The target is a K Homology domain-containing protein from Candidatus Altarchaeales. Its binding site combines helices, strands and loops, with hydrophobic side chains lying among charged ones. The binder is a 121-residue nanobody, numbered sequentially along its chain rather than by an antibody scheme.

Target sequence: MLPICNICAKTKVLCASCETKLKNEEISELDVKIAQMMYDFGKGEFGFEKAVDVGDFVVVLTQKEDIGKIIGPGGENLRKMEESVGTHIKIMGASSAEEMIYTLIFPANIVSTSRLYLADGRVIKKITINKNDVDKLKMDLHSIKKIVSNLLHTDVEIVVG

Starting nanobody: QVQLVESGGGLVQPGGSLRLSCAASGFTFSDYDMNWVRQPPGKGLEWVSGIVPNSQFITYADSVEGRFTIIRDNDKKMVYLQMTSLKTEDTAVYYCARYDFGFYSYDAYHEGQGTQVTVSS

Here is the predicted structure of the unmutated complex.
Amino acid sequence: MLPICNICAKTKVLCASCETKLKNEEISELDVKIAQMMYDFGKGEFGFEKAVDVGDFVVVLTQKEDIGKIIGPGGENLRKMEESVGTHIKIMGASSAEEMIYTLIFPANIVSTSRLYLADGRVIKKITINKNDVDKLKMDLHSIKKIVSNLLHTDVEIVVG
Amino acid sequence: QVQLVESGGGLVQPGGSLRLSCAASGFTFSDYDMNWVRQPPGKGLEWVSGIVPNSQFITYADSVEGRFTIIRDNDKKMVYLQMTSLKTEDTAVYYCARYDFGFYSYDAYHEGQGTQVTVSS
Repeated sequence: MLPICNICAKTKVLCASCETKLKNEEISELDVKIAQMMYDFGKGEFGFEKAVDVGDFVVVLTQKEDIGKIIGPGGENLRKMEESVGTHIKIMGASSAEEMIYTLIFPANIVSTSRLYLADGRVIKKITINKNDVDKLKMDLHSIKKIVSNLLHTDVEIVVG
Repeated sequence: QVQLVESGGGLVQPGGSLRLSCAASGFTFSDYDMNWVRQPPGKGLEWVSGIVPNSQFITYADSVEGRFTIIRDNDKKMVYLQMTSLKTEDTAVYYCARYDFGFYSYDAYHEGQGTQVTVSS
């Protein structure tokens, strides 16, 4: 399912509901752009949940079943999207928050998990990774934190211990 | 050079069992998620199952859950798909595939010729 309705993706013109989501930052211009391109490939038969630009690349969160469809034969669909967006696109399969965090920090080991109580009354999960593993990360820690905060629908803080 | 070689396909009757194997070489196998995908006749690729490097997280497509089991052996650089209770809709060419979640887009959905599974009476 696309983050905008199929009619908006097809016509390239947002309805009032999707426009409101954009104004309220529930979806981004990046989400709209990718949704419109993805509709051209799949006619609404597959989609994605959200995209985030981490600077060096864009991450697209989708269902595991849709990864191959988004990439397309020989990577054709992905390459066309990358050309239009102007940067590399990486596809991430949706799963439990635990699995997604494991994937993002691999091969780093989790030293501890605890709760952080914020002044506003929120409780967030603090995950401490081994400081000796930081240089093994596949992407910088700032990018990992941005992916977690934007894509994982969870209050998680990743720190180095 | 990355190589993935699938084997173990064949002709089997509905309700039967079959075990597919995938031999991997040319990369650090224990660093990557491994997946099975399939291509039914006249259709595009369908993701079937995936397994993370330490086997802690295993996922299946709804259509195969409870019937198929993915297993990896990092020492032998092998991934397997044990299939049971096979149905005619499982007929497809099966490929093993390497993904790189969260860092690199899919390199290629399949690296070899695949292995044909045909379920028919």

At the start, binder Val52, Pro53, Asn54 and Phe57 gather around target Tyr102, while binder Trp47 and Thr59 meet target Lys64. In the nanobody's CDR3 loop, Tyr99 touches target Ile67 and Phe103 touches target Met139. Each trial is compared with the parent sequence, meaning the best design so far. All structures and binding effects here are computed, and only experiments could confirm them.

Trial 1 makes p.Thr59Ile, and computed binding goes down sharply. The threonine hydroxyl hydrogen-bonds to target Lys64, which an isoleucine side chain cannot do. Losing that bond is a plausible cause, although the variant cannot be placed reliably on the target. Thr59 stays.

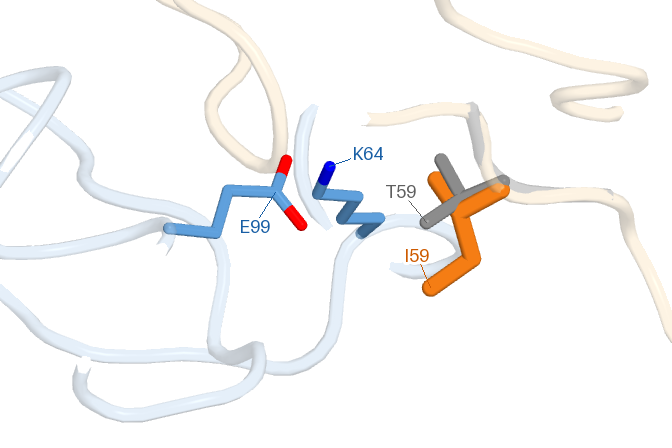
The p.Thr59Ile variant is laid onto the parent's pose near target Lys64 and Glu99, with the old side chain gray, the new one orange and target residues blue. In every panel, a dashed line is a polar contact in that particular model; the discussion ignores those that don't recur across predictions.

Trial 2 combines p.Gly102Pro, p.Ser105Gly and p.Tyr106Arg, which together are expected to enhance affinity. Binder Tyr106 has no lasting contact, whereas arginine lies against target Gly75, Leu78 and Arg79 and forms a salt bridge with Glu82. Binder Gly102 only grazes target Thr103, but proline rests on Thr103 and Lys138 and may stiffen the loop. Position 105 makes faint contact either way. Elsewhere, binder Phe101 gains target Phe106, and binder Phe103 gains target Phe57. No single mutation can take the credit, and all three enter the parent sequence.

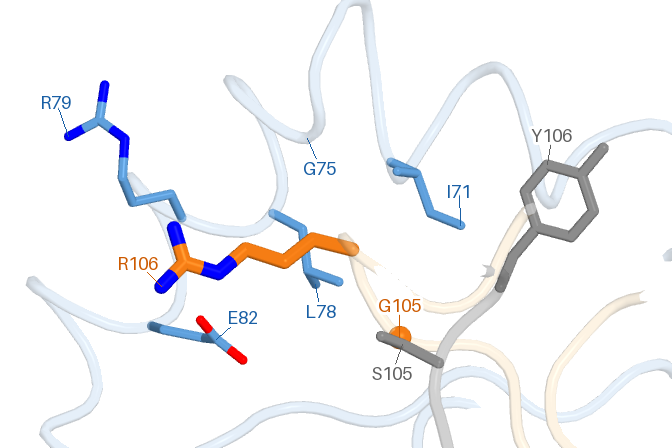
The mutations p.Tyr106Arg and p.Ser105Gly appear near target Leu78, Arg79 and Glu82, with the old binder laid onto the new pose.

In trial 3, p.Pro53Val has a strongly negative predicted effect. The proline sits against the aromatic rings of target Tyr102 and Phe106. Valine is also hydrophobic, so the proline's ring shape or its restraint on the backbone may be what matters. No dependable model of the complex is available to check this, and Pro53 remains.

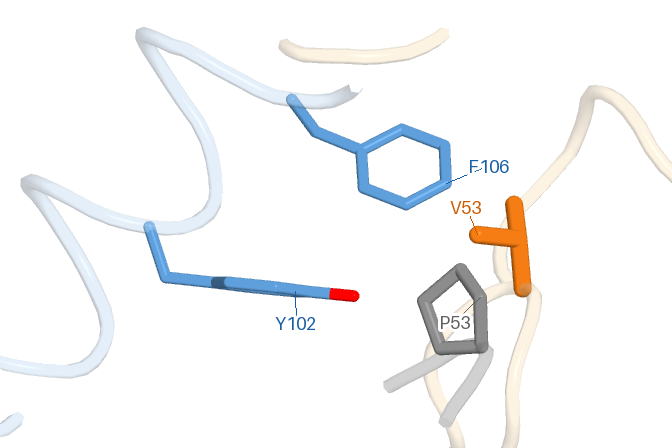
The site of p.Pro53Val is shown with target Tyr102 and Phe106.

With p.Phe103Leu, trial 4 is expected to give a much stronger binder. The phenylalanine occupies a largely hydrophobic pocket formed by target Phe57, Val59, Lys90, Met92, Leu104, Met139 and Ile147. Leucine keeps these contacts except Leu104 and Ile147, and binder Pro102 now reaches target Met139. The smaller side chain probably lets the loop settle more comfortably, a reminder that touching more residues need not mean fitting better. Leu103 is carried forward.

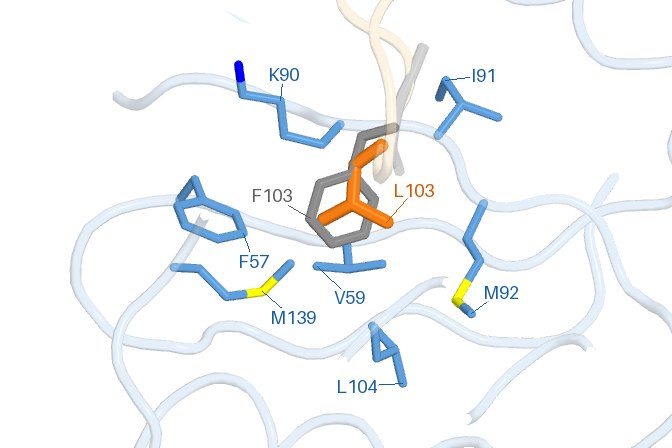
Target Phe57, Val59, Lys90, Met92 and Met139 surround p.Phe103Leu.

Trial 5 introduces p.Phe57Arg, which is expected to reduce affinity greatly. The binder's phenylalanine lies against target Glu98, Glu99 and Tyr102. Arginine might seem a natural partner for the glutamates, yet the variant has no convincing bound arrangement. This suggests that a flat ring against the helix is worth more than an opposite charge. The mutation is dropped.

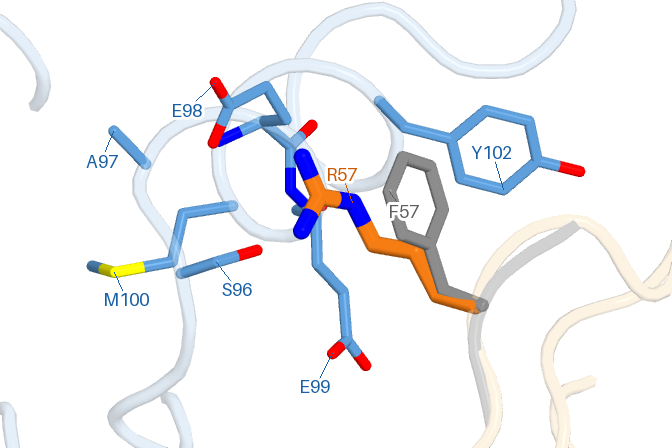
The p.Phe57Arg variant is overlaid on the parent's pose beside target Glu98, Glu99 and Tyr102.

Trial 6 tests p.Phe101Tyr, and computed binding falls steeply. Tyrosine preserves the phenylalanine's contacts with target Thr103 and Phe106, adds Lys138 and hydrogen-bonds to the Thr103 backbone. Meanwhile, binder Thr59 loses its packing against target Lys64. The contacts do not readily explain so large a drop, though accommodating the hydroxyl might shift the binder or cost favorable interactions with water. Phe101 is retained.

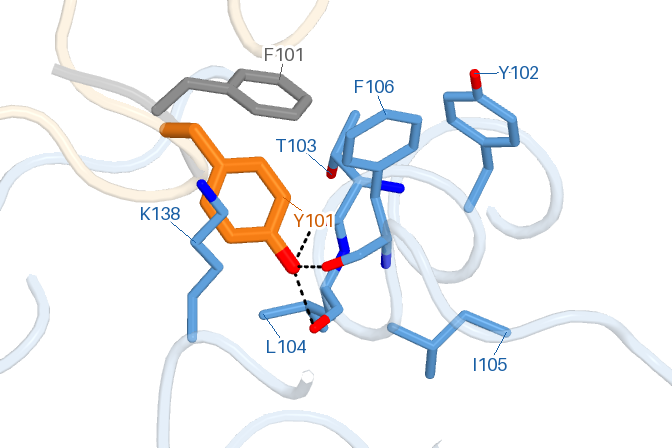
The mutation p.Phe101Tyr is drawn with target Thr103, Phe106 and Lys138.

For p.Leu103Ile in trial 7, the predicted effect is strongly negative. Isoleucine still touches target Lys90, Met92 and Met139, but loses Phe57 and Val59. It has leucine's size but branches closer to the backbone, which probably keeps it from filling the same part of the pocket. The parent sequence keeps leucine.

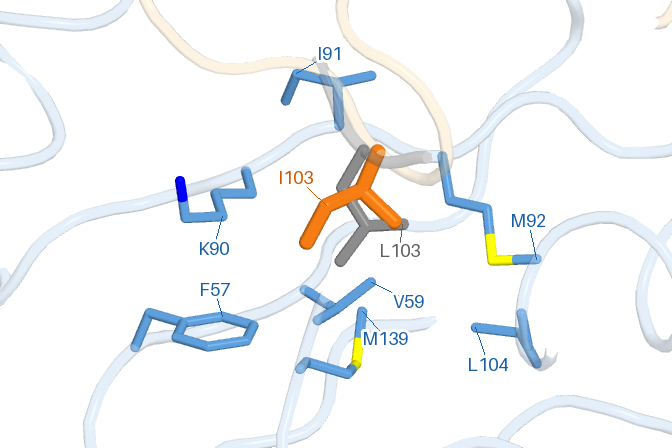
The site of p.Leu103Ile appears among target Phe57, Val59, Lys90, Met92 and Met139.

Trial 8 makes p.Ala108Gly, and computed binding goes up. Neither residue has a persistent contact with the target, so the interface offers no direct explanation. Glycine allows backbone angles that alanine disfavors and might ease the loop into its bound shape. Gly108 joins the parent sequence.

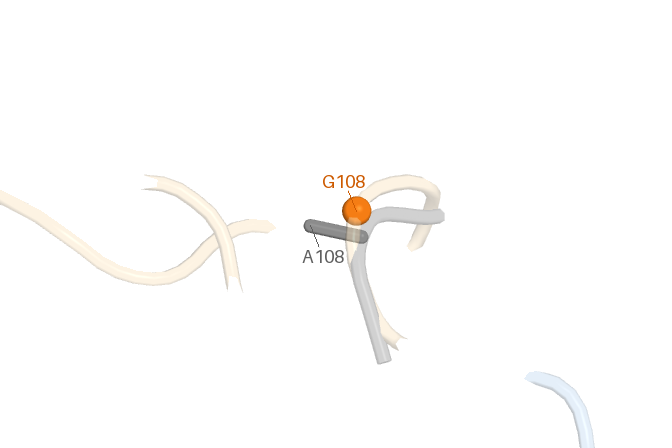
The mutation p.Ala108Gly is shown with no target residue near enough to draw.

Trial 9 applies p.Leu103Phe, and the result is expected to be a much weaker binder. The restored ring keeps all of leucine's partners and adds target Leu104. This mirrors trial 4, now with Gly108 present, and supports the inference that the pocket suits leucine's shape better than an aromatic ring. The reversal is discarded.

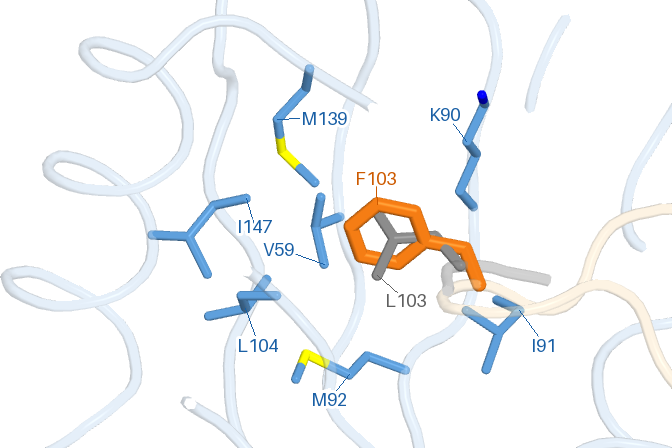
Target Val59, Met92, Leu104 and Met139 frame p.Leu103Phe.

Trial 10 brings together p.Phe57Glu, p.Leu103Trp and p.Arg106Thr, and computed binding goes far down. With no reliable pose, any explanation rests on the parent's contacts. Glutamate would face target Glu98 and Glu99 with a like charge, tryptophan could crowd the pocket, and threonine cannot form the salt bridge to target Glu82. Their shares cannot be separated, and none is kept.

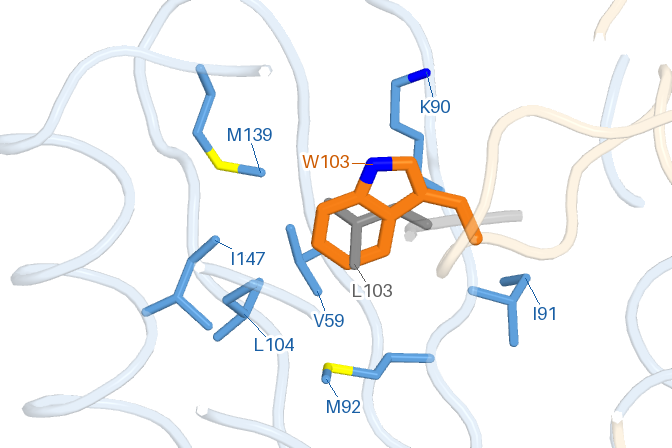
The p.Leu103Trp mutation is pictured with target Val59, Met92, Leu104 and Met139.

In trial 11, p.Ser30Leu, p.Pro53Ile and p.Gly105Arg are expected to reduce affinity substantially. In the parent, binder Ser30 brushes target Phe106, and binder Gly105 skims target Ile71, Leu78 and Ile89. Larger residues may not fit there, and replacing Pro53 is already unfavorable in trial 3. The variant's placement is too uncertain to tell these causes apart, and the parent sequence stands.

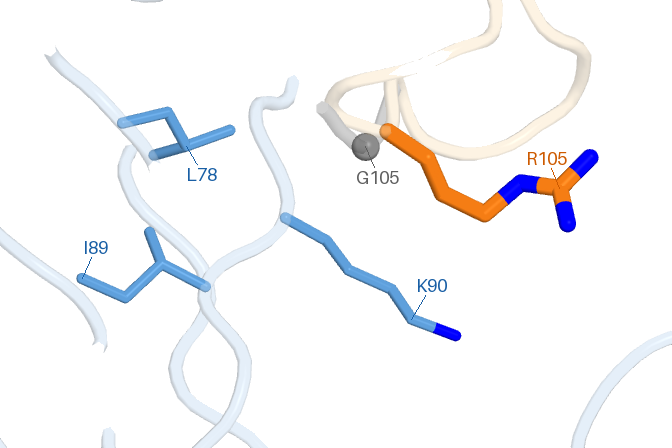
The p.Gly105Arg mutation is shown near target Leu78, Ile89 and Lys90.

Trial 12 combines p.Pro53Met, p.Asn54Ile and p.Phe101Tyr, with a large negative predicted effect. Binder Asn54 hydrogen-bonds to target Tyr102 through both backbone and side chain, and isoleucine lacks the polar side chain. The proline ring beside it also disappears, and the tyrosine of trial 6 returns. No trustworthy complex emerges, so any of these may contribute, and all are set aside.

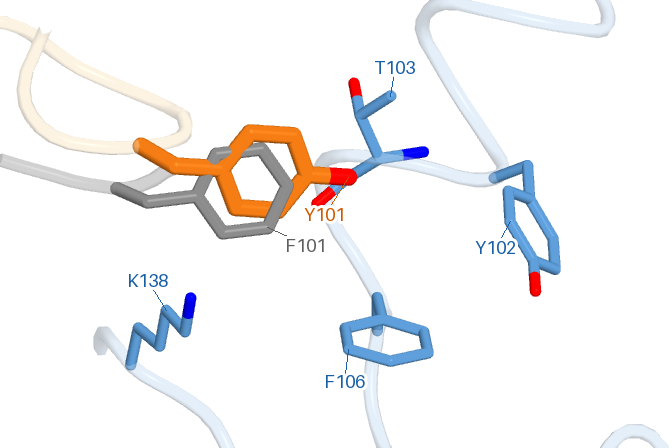
Target Tyr102, Thr103, Phe106 and Lys138 accompany p.Phe101Tyr.

With p.Phe57Asn, p.Phe101Tyr and p.Arg106Tyr, trial 13 is expected to yield a far weaker binder. The mutations remove the ring lying against target Glu98, Glu99 and Tyr102, add a hydroxyl near target Thr103, and take away the charge paired with target Glu82. Each is a plausible cost, but the binding mode is unresolved. The parent sequence is unchanged.

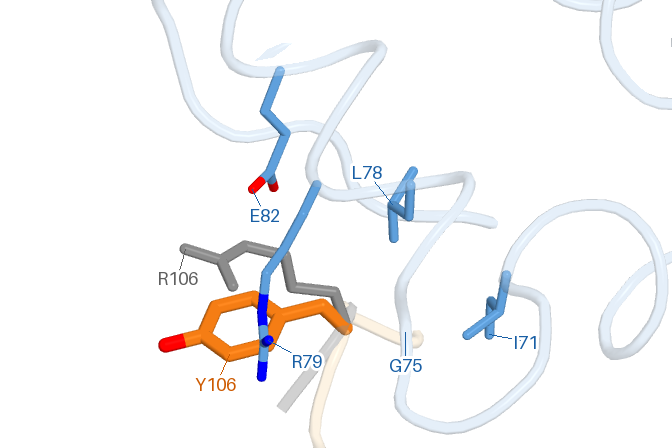
The p.Arg106Tyr mutation is drawn beside target Gly75, Leu78, Arg79 and Glu82.

Trial 14 tests p.Val52Tyr, and computed binding drops heavily. Like valine, tyrosine touches target Tyr102, and it adds packing on Glu99 and hydrogen bonds to Glu99 and Thr103. However, binder Pro53 and Asn54 stop packing against target Tyr102 and Asn54 loses its backbone hydrogen bond, while binder Gln56 comes into contact instead. The larger side chain appears to gain its bonds by displacing its neighbors. Val52 stays.

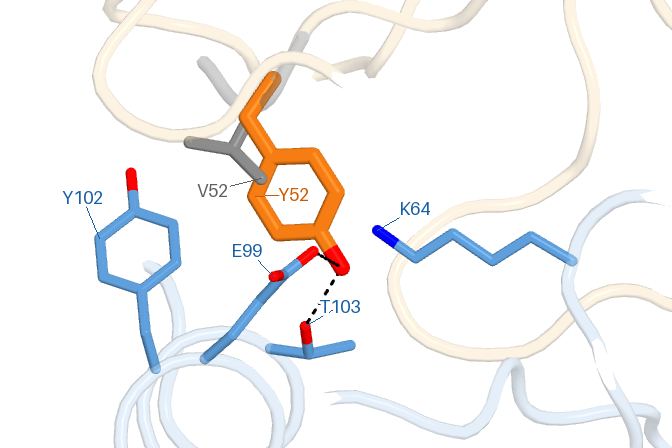
The site of p.Val52Tyr is shown with target Lys64, Glu99, Tyr102 and Thr103.

In trial 15, p.Tyr104Phe is expected to reduce affinity greatly. Both rings lie against target Ile67 and Ile91, and the backbone-to-backbone hydrogen bond with Ile91 persists. Binder Tyr99 shifts from target Ile71 to Ile67. The hydroxyl seems to matter, but these contacts do not show why. Tyr104 is retained.

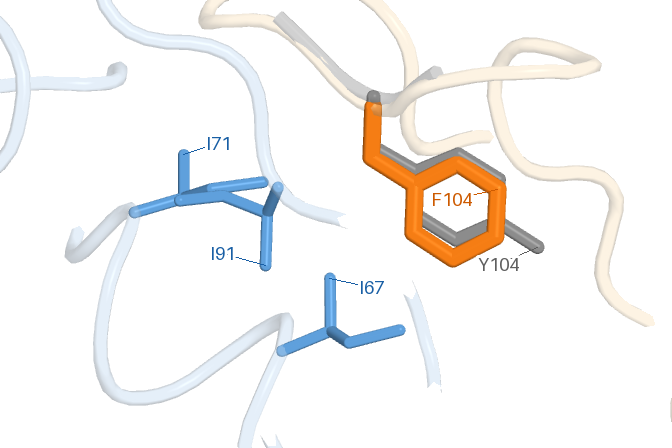
Target Ile67, Ile71 and Ile91 are drawn around p.Tyr104Phe.

The best design overall is that of trial 8, carrying p.Gly102Pro, p.Phe103Leu, p.Ser105Gly, p.Tyr106Arg and p.Ala108Gly. It is expected to be a much stronger binder than the start, and its interface is modelled with confidence.

Final nanobody: QVQLVESGGGLVQPGGSLRLSCAASGFTFSDYDMNWVRQPPGKGLEWVSGIVPNSQFITYADSVEGRFTIIRDNDKKMVYLQMTSLKTEDTAVYYCARYDFPLYGRDGYHEGQGTQVTVSS

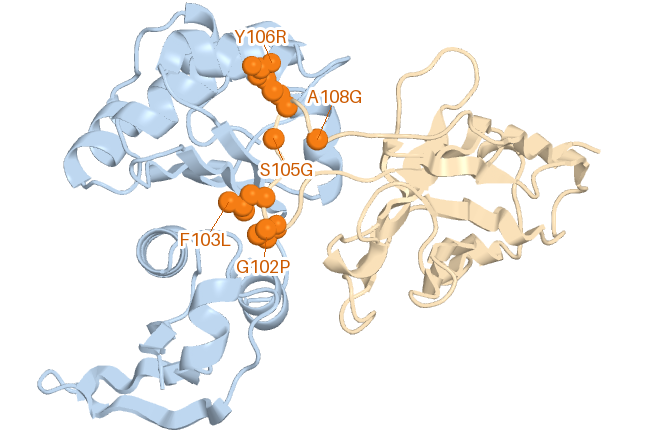
The whole final complex shows the target in pale blue and the binder in pale orange, with side chains that differ from the start as orange spheres.

Against this target, the predictions favor a closely fitted CDR3. That means leucine at binder position 103 for the hydrophobic pocket, phenylalanine at 101 against target Thr103 and Phe106, and tyrosine at 104 along the strand at target Ile91. Binder Pro102, Gly105 and Arg106 are favored as a group, with the arginine pairing with target Glu82, and glycine is preferred to alanine at 108. Around target Tyr102, the predictions favor the binder's compact Val52, rigid Pro53, hydrogen-bonding Asn54 and aromatic Phe57. Binder Thr59 and Trp47 engage target Lys64, and binder Asp31 forms a salt bridge with target Lys138, although Trp47 and Asp31 are untested.

The predictions disfavor an aromatic ring or isoleucine at binder position 103, extra bulk at 52, adding a hydroxyl at 101 or removing one at 59 or 104, and giving up the rings at 53 and 57, even where the replacement promises extra contacts or a complementary charge.